A lysine at the edge of a glycine-rich loop was the signature residue of this site, which stretched across several helices of the mitochondrial GTP:AMP phosphotransferase from Ustilaginaceae. Its designed partner was a minibinder of 90 residues. Every structure and binding effect described here came from computation, and none was measured.

The target sequence: MASTITARILRTASAPVSVSGLSLPRGSIRRFSLSQARGNSAADTQMRMLIVGSPGSGKGTQSSRLLKHYSFSVLSAGDVLRSHIQQKTEIGLKADAVIKSGSLMPDSVMMDLIGSEVCSLSSRDWLLDGFPRTLGQAQMLDSLLGSQAKPLSLVVNLDVPETVILDRILQRWTHLPSGRVYNLSYNPPKTPGKDDITGEPLSKRQDDNVETFGKRLKSFHKQTEPMLQHYREKSRSVLDIDCRVQQVGDTLQDGGELFVNLRGDESNQIWPHLLNIVQLRFPQLQKA

The starting binder: EEYLSWRDFKDFNGDEGFEKYLKKLKKIAKKRAKIYLKYLYGDEFNEEIYEKYLKQLLKKNDDEDFFAKFFEYFDDFDFSDFFKKLLKEN

A model of the two together, with the target as the first chain:
């Protein structure tokens, strides 16, 4: 009958399981409400958050939904990178050279790009998207934030089964000229294989194939899983929620765990749990 | 019933372990794709439709390692369009 008890402290508990949009802009950095930045002198309730997960897990969908509910800054690593390249800043020119050479982006280059943006946010609530993705990047980020006494406040992993992500790939069809997306199960085209508005053929995106997904997963496992393990260990205890079976009210109390794992098959299953955790952790978060 | 996890593959990061994973992933994909295509096309389904779809689904891409590595930074993002724009501007 702990369901009626507001969680106090669970940080010292070794509870391994608790139990129990896509509209991130293409090529642009978005800040939801710069004019609403306000200094709060209350206890450290600033949202300094990551959402991570394997390829196709729906990170963008969840980030977009949070933006509909709250006012905070989103730093998209992709948007920051594009902006610097397009503006031909010193670091943007370095990054462009790395991309053109086909080399992996060095952690130091990514940190230079993202570090200055994170520092400029100061006391604002933020979500960092697409960074860190490697252990080295995570350690550099932690060192930077730690030097400011403003460590990450929440790391959420979207834990979506690989066969579910495969099904998303298999069911997704796109009218490439317009960007309209169809799903064979719940938003199928009216006429097989054809766009509802133009009648033109539907296509698979170039990267919606099995080998591409497999390679992305291998890269994620090689480079990003060590980063996730790093945050699991820093958390000391992990809030692990099976969103498929647990009701939102079944979560004991948010014990301030750094690392939260949300297991689910669909973004709609995961979303209510994510929203609840954010509401519990950041009650002072500015509403949108 | 057809569960697949990279965690079940001992040497997933090695070439042999990854190829075993990928082979099983492709097997599952082929089976499910046929079910979905039969559902979508109904009586209009035929093997030509299925083979055409499989060709696209299982397509190998020579540039795939570069894009896969770069997509690690921009998950859920249509990087293909961004990359094309970037090359145009330079």

In the starting model, the binder's first helix lay against target L166, V210 and F213, while an aromatic and acidic loop reached toward that lysine, target K59. Each step mutated the incumbent, the best design so far, and was judged against it.

The first step combined L58->F in helix 2 with Y73->L and D76->E in that loop, and the modelled interaction got weaker. Binder L58 had rested on target V210, Y73 had hydrogen-bonded to the backbone of target M105 while lying against M110 and R133, and D76 had bonded to the backbone of target K59 and G60. Leucine lacks a hydroxyl and glutamate reaches farther than aspartate, so either might have upset those bonds, but the variant had no reliable pose to inspect.

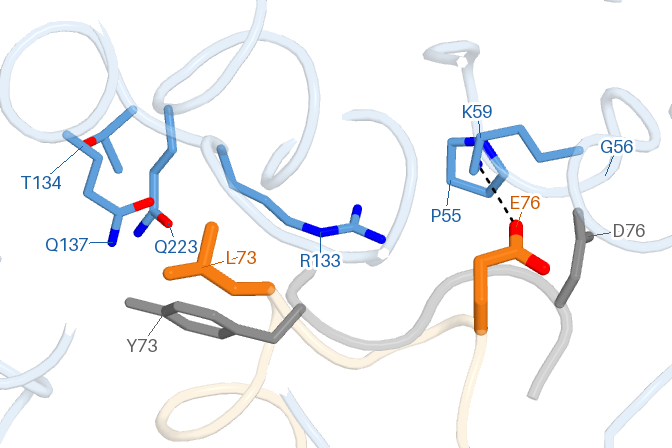
Y73->L and D76->E near target K59 and R133, with old side chains in gray, new ones in orange and target residues in blue. Only one of the repeated predictions is pictured each time, with dashes for its possible hydrogen bonds; only those that persist from model to model count as bonds in the text.

Pairing F18->L in helix 1 with Y73->M also gave a poorer predicted binder. Binder F18 had covered target G214, K215 and K218, where a flat ring can lie over a glycine and the hydrocarbon stems of lysines. Both mutations removed rings, and methionine could not supply tyrosine's hydrogen bond either. The pose was uncertain, and neither change could be singled out.

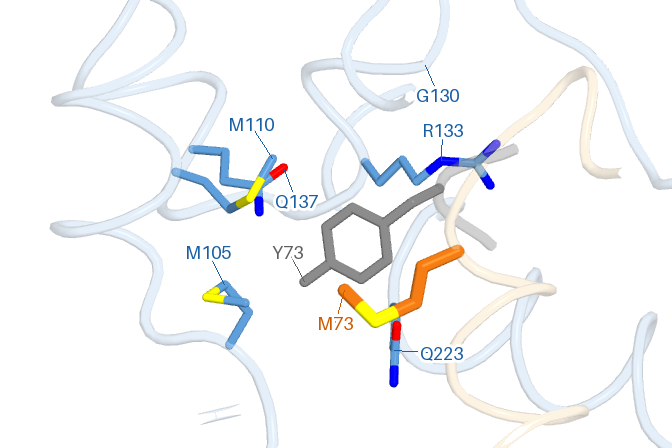
Y73->M beside target M105, M110 and R133.

With R7->N alone, in the N-terminal loop, the modelled interface deteriorated. The binder's arginine had formed a salt bridge with target E225. Asparagine is shorter and neutral, so loss of that pairing was a plausible cause, although no dependable pose emerged to confirm it.

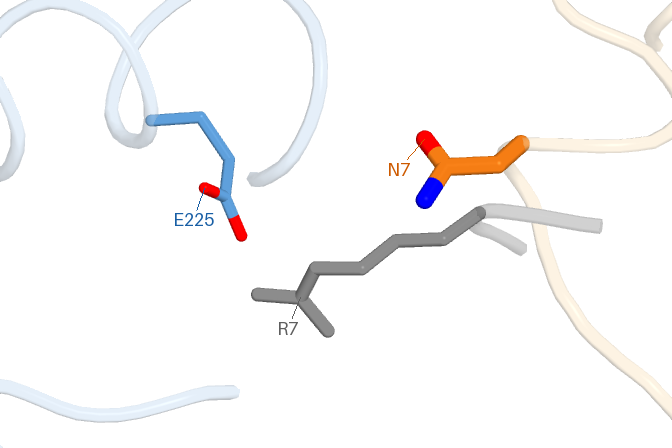
R7->N opposite target E225.

F18->E and L25->N in helix 1, made with L58->I, brought a predicted loss. Binder L25 had sat among target L166, V210 and F213, a nonpolar patch that offers an amide little in return for shedding water. Glutamate might have paired with the target's lysines, but it gave up the broad face of F18. These remained inferences, since the variant could not be placed with confidence.

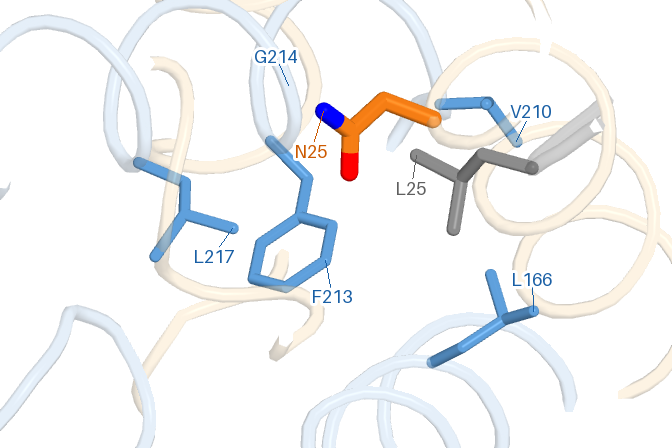
L25->N, laid onto the earlier pose, among target L166, V210 and F213.

The next step joined K60->E in a loop, E64->L in helix 3 and E89->D in helix 4, and the modelled interaction weakened, leaving the pose in doubt. Binder E64 had hydrogen-bonded to target T212 and formed a salt bridge with K215, neither of which leucine can do. Binder K60 had grazed target E211, so reversing its charge risked repulsion, while E89 had no lasting contact. The starting design remained the incumbent.

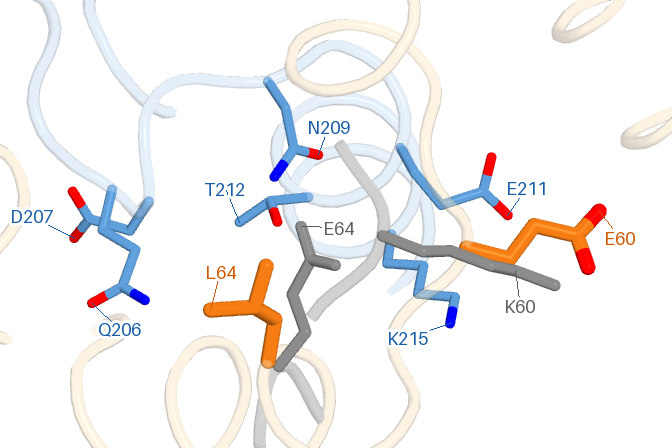
E64->L and K60->E near target E211, T212 and K215.

L4->I near the N-terminus and F77->P at the start of helix 4 produced a predicted gain, and both were carried forward. Either residue at binder position 4 only brushed target E162 and T163. Whereas F77 had skimmed target R82, proline lay against target R205 and made a backbone hydrogen bond to it. The pose shifted: binder D75 gained a salt bridge with target R216, F79 settled on target G78 and R82, and W6 left target E225. Proline suits the first turn of a helix and may have encouraged this arrangement, though it was not tested alone.

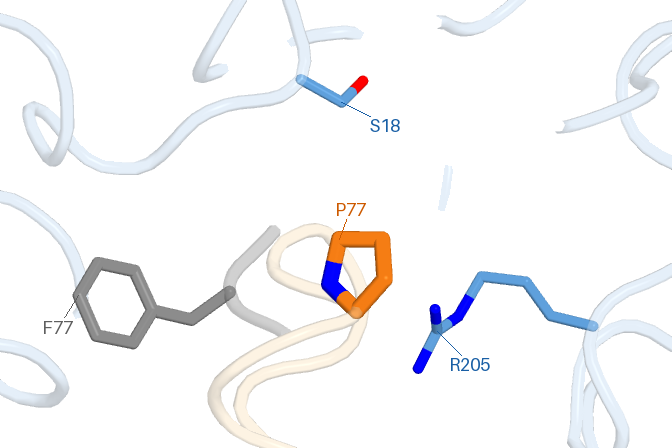
F77->P near target R205, with the old binder laid onto the new pose.

After F79->W in helix 4, the modelled interaction was essentially unchanged. The larger ring kept target L81 and R82 but lost G78. Binder E64 gained a hydrogen bond to target Q206, while the bridge from binder D75 to target R216 disappeared. Gains and losses apparently balanced, and the incumbent stayed.

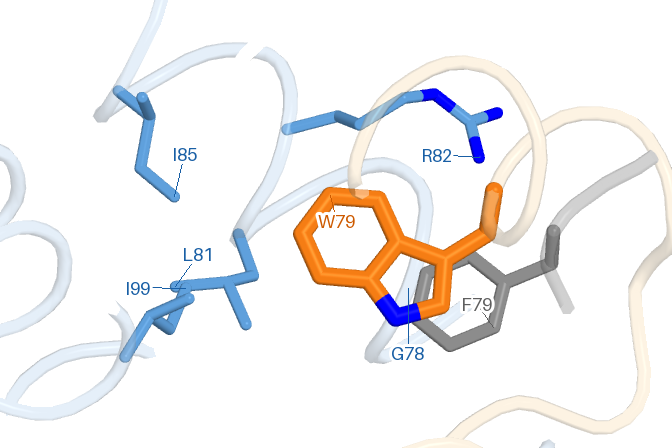
F79->W beside target G78, L81 and R82.

A68->T in helix 3 and D78->I in helix 4 caused a large predicted loss. Neither residue at binder position 68 held a steady contact, and position 78 merely went from grazing target R205 to grazing R82. Binder K69 came away from target L104, but the contacts did not explain so large an effect. Both new side chains branch close to the backbone, which may have strained the helices.

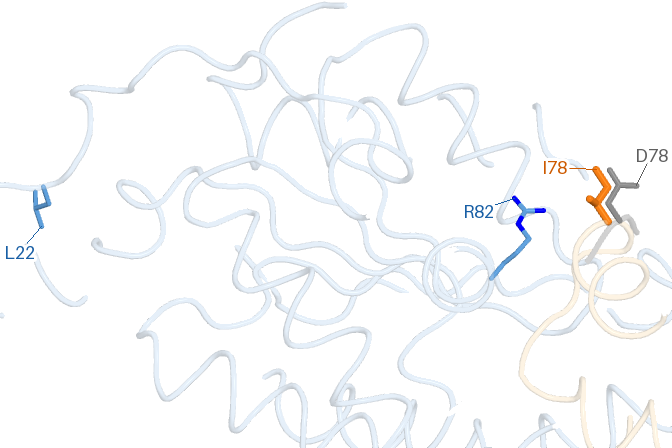
D78->I near target R82.

The variant carrying Y36->W in helix 1 and L58->A was a poorer predicted binder. Binder Y36 had lain across target D167, L170 and Q171, hydrogen-bonding to Q171, whereas tryptophan touched Q171 and S185 without that bond. Alanine no longer reached target V210, and neighboring binder L57 lost its backbone bond to the same valine. Either disruption could have contributed.

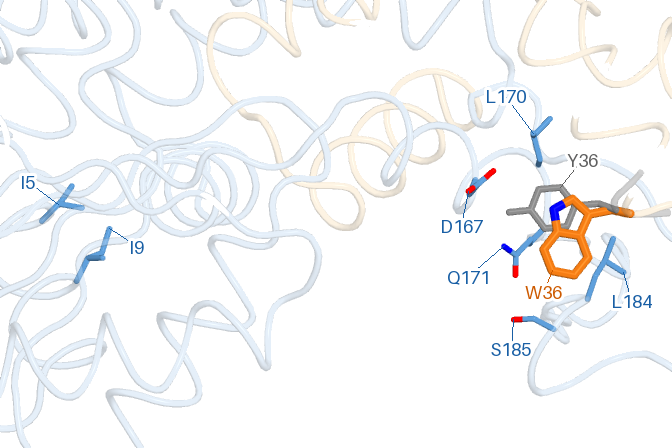
Y36->W near target D167, L170, Q171 and S185.

When A29->V in helix 1, L57->H in helix 2 and K84->R in helix 4 came together, the modelled interface deteriorated sharply. Valine added target L170 and V210 to alanine's contact with L166. Histidine gave up leucine's packing against L170 and V210, turning to target K204, D208 and N209 while keeping the backbone bond to V210. Arginine preserved the salt bridge with target D207. The new polar contacts may have been poor compensation for a buried leucine, and valine may have crowded the patch.

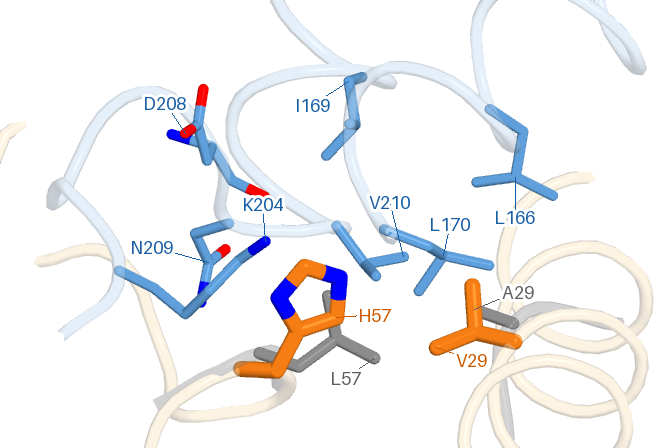
L57->H and A29->V around target L166, L170, K204 and V210.

L22->W and A29->S in helix 1, with E72->H in the loop after helix 3, made the modelled interaction weaker. Tryptophan traded target E211 for V210, F213 and G214, and serine put a hydroxyl against nonpolar target L166 and L170. Histidine kept a backbone bond to target R133 but left R216 and S219. Despite new salt bridges elsewhere, binder W6 lost its backbone bond to target E162, and F12 slipped off target L217 and K218. Added bulk on helix 1 may have displaced the N-terminal loop.

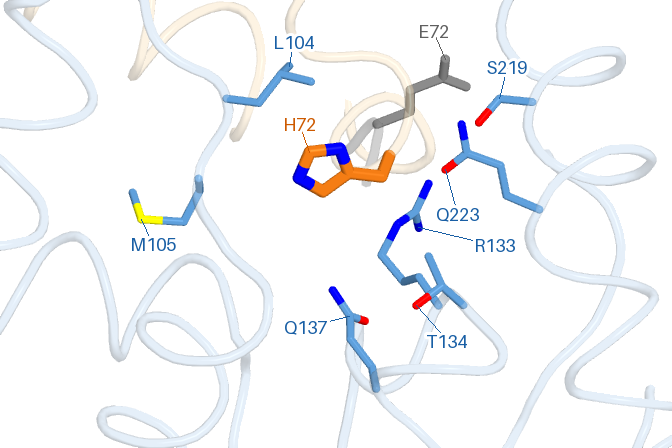
E72->H near target R133 and S219, with the old binder laid onto the new pose.

With E72->P by itself, the modelled interface improved, and the variant became the incumbent. Proline relinquished glutamate's contacts with target R133, R216 and S219 and rested against target Q223, while binder F70 lost target M105. The contacts alone did not account for the gain. Proline restricts the backbone as histidine cannot, so it may have held the loop in a useful shape.

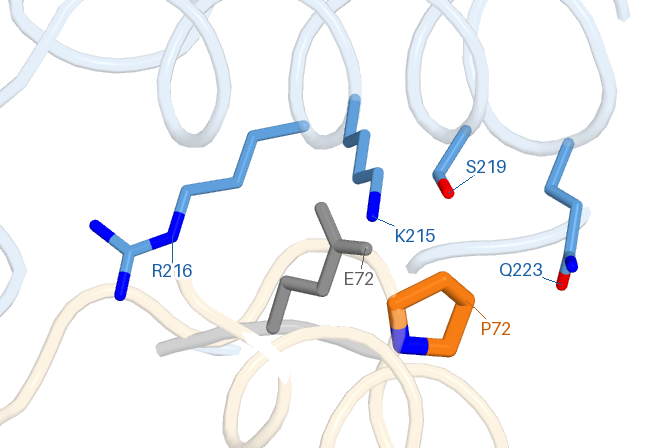
E72->P near target R216, S219 and Q223.

D63->Y and E64->A in helix 3, together with F79->L, yielded a better predicted binder, and all three were kept. Tyrosine brushed target Q206, where aspartate had no stable partner. Binder E64 had by then only grazed target K215, so it had little to lose, and alanine fitted against target T212. Leucine retained target G78 and R82 but not L81. Binder N61 also gained target Q206, F66 reached target I99, and F74 made a backbone bond to target R216, although P72 left Q223. Closer seating was a possible explanation, with the credit undivided among the mutations.

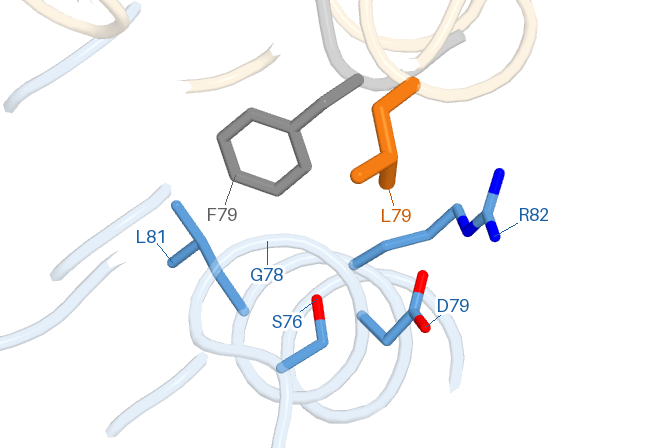
F79->L beside target G78, L81 and R82.

A step combining L57->I with A68->E and F70->Y in helix 3 left the modelled interface about as good as before, and was not kept. Isoleucine held target L170 and the backbone bond to V210, adding one to N209. Binder A68 had come to touch target K215 and bond through its backbone to S219, but glutamate only skirted them. Tyrosine loosened the ring's hold on target G102 to L104 and lost a backbone bond to R133. New contacts, including binder A29 with target L170, may have offset these losses.

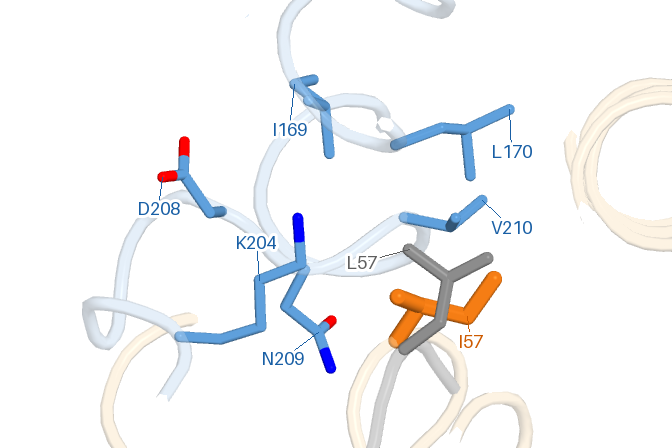
L57->I near target L170, N209 and V210.

The single mutation W6->Y, in the N-terminal loop, made the modelled interaction much weaker. The binder's tryptophan had lain against target E162 and H221, hydrogen-bonding to E162 through both backbone and side chain. Tyrosine has a smaller ring and a differently placed donor, and probably could not do both jobs. No trustworthy pose was found.

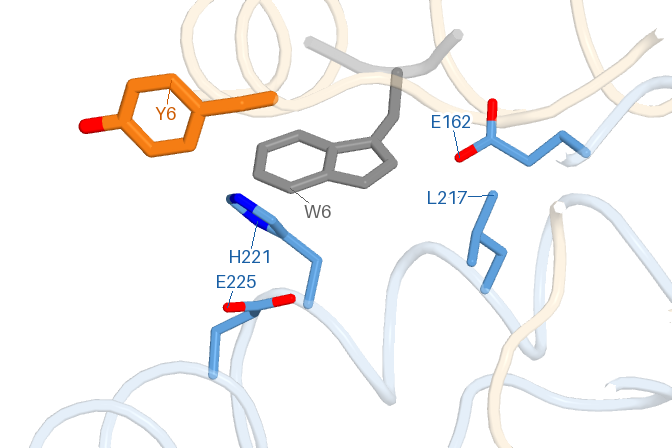
W6->Y, laid onto the earlier pose, near target E162 and H221.

D15->N in helix 1 brought no appreciable predicted gain or loss. The salt bridge with target K218 faded to a glancing contact, and binder F70 lost target G102. The charge pair seemed to contribute little, as is common near water, and the incumbent was retained.

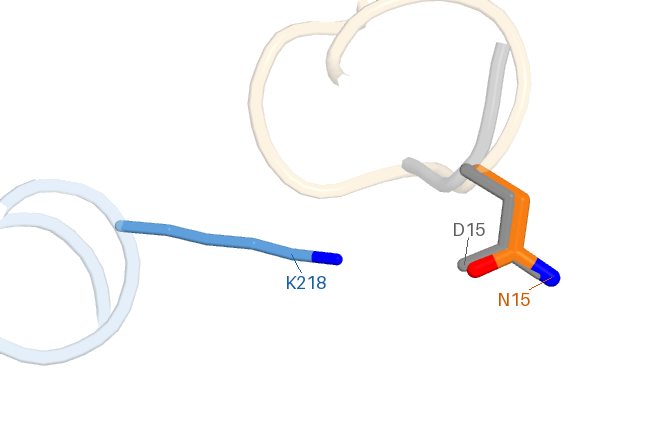
D15->N opposite target K218.

F12->L in the N-terminal loop, F67->M in helix 3 and F82->L in helix 4 gave a far poorer predicted binder with an unresolved pose. Binder F12 had covered target L217, K218 and H221, F67 had touched target D207, and F82 had spread over target R82, I85 and Q86. The replacements stayed hydrophobic, suggesting that ring size or shape mattered at one or more of these positions.

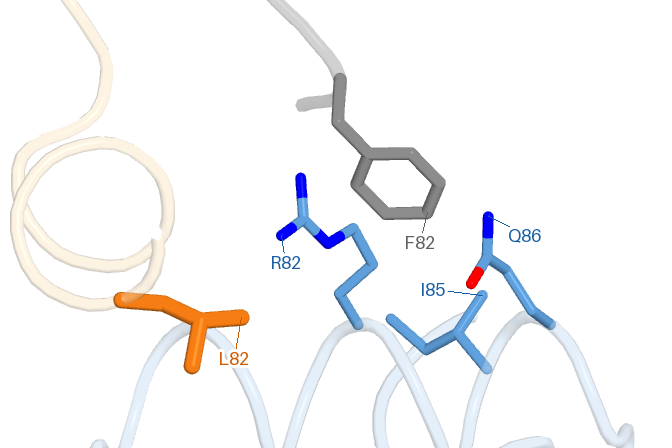
F82->L, laid onto the earlier pose, near target R82, I85 and Q86.

The best design overall carried L4->I, D63->Y, E64->A, E72->P, F77->P and F79->L. It was a far better predicted binder than the start, with a confidently modelled interface.

Its sequence: EEYISWRDFKDFNGDEGFEKYLKKLKKIAKKRAKIYLKYLYGDEFNEEIYEKYLKQLLKKNDYADFFAKFFPYFDDPDLSDFFKKLLKEN

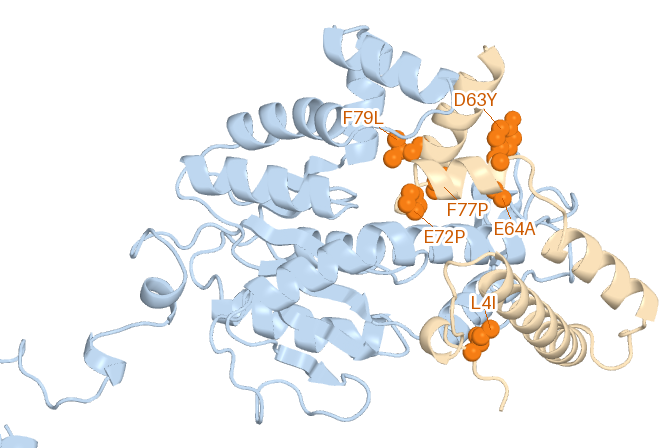
The final complex, with the target in pale blue, the binder in pale orange and the mutated side chains as orange spheres.

For this target, the predictions favored a binder with tryptophan at position 6 against target E162 and H221, arginine at 7, and proline at 72, each supported by a single mutation. Evidence from combined mutations favored proline at 77 beside target R205, a small residue at 64, and aliphatic side chains at 25, 57 and 58, with alanine at 29, around target L166, L170 and V210. It also supported keeping the binder's rings at 12, 18, 36, 73 and 82. Binder D65 and D75 supplied acids for target K215, K59 and R216, though neither was tested, while the charge at binder position 15 and the size of the hydrophobe at 79 mattered little. The changes to avoid were polar groups in the nonpolar patch, smaller replacements for those rings and, less certainly, branched residues at binder positions 68 and 78.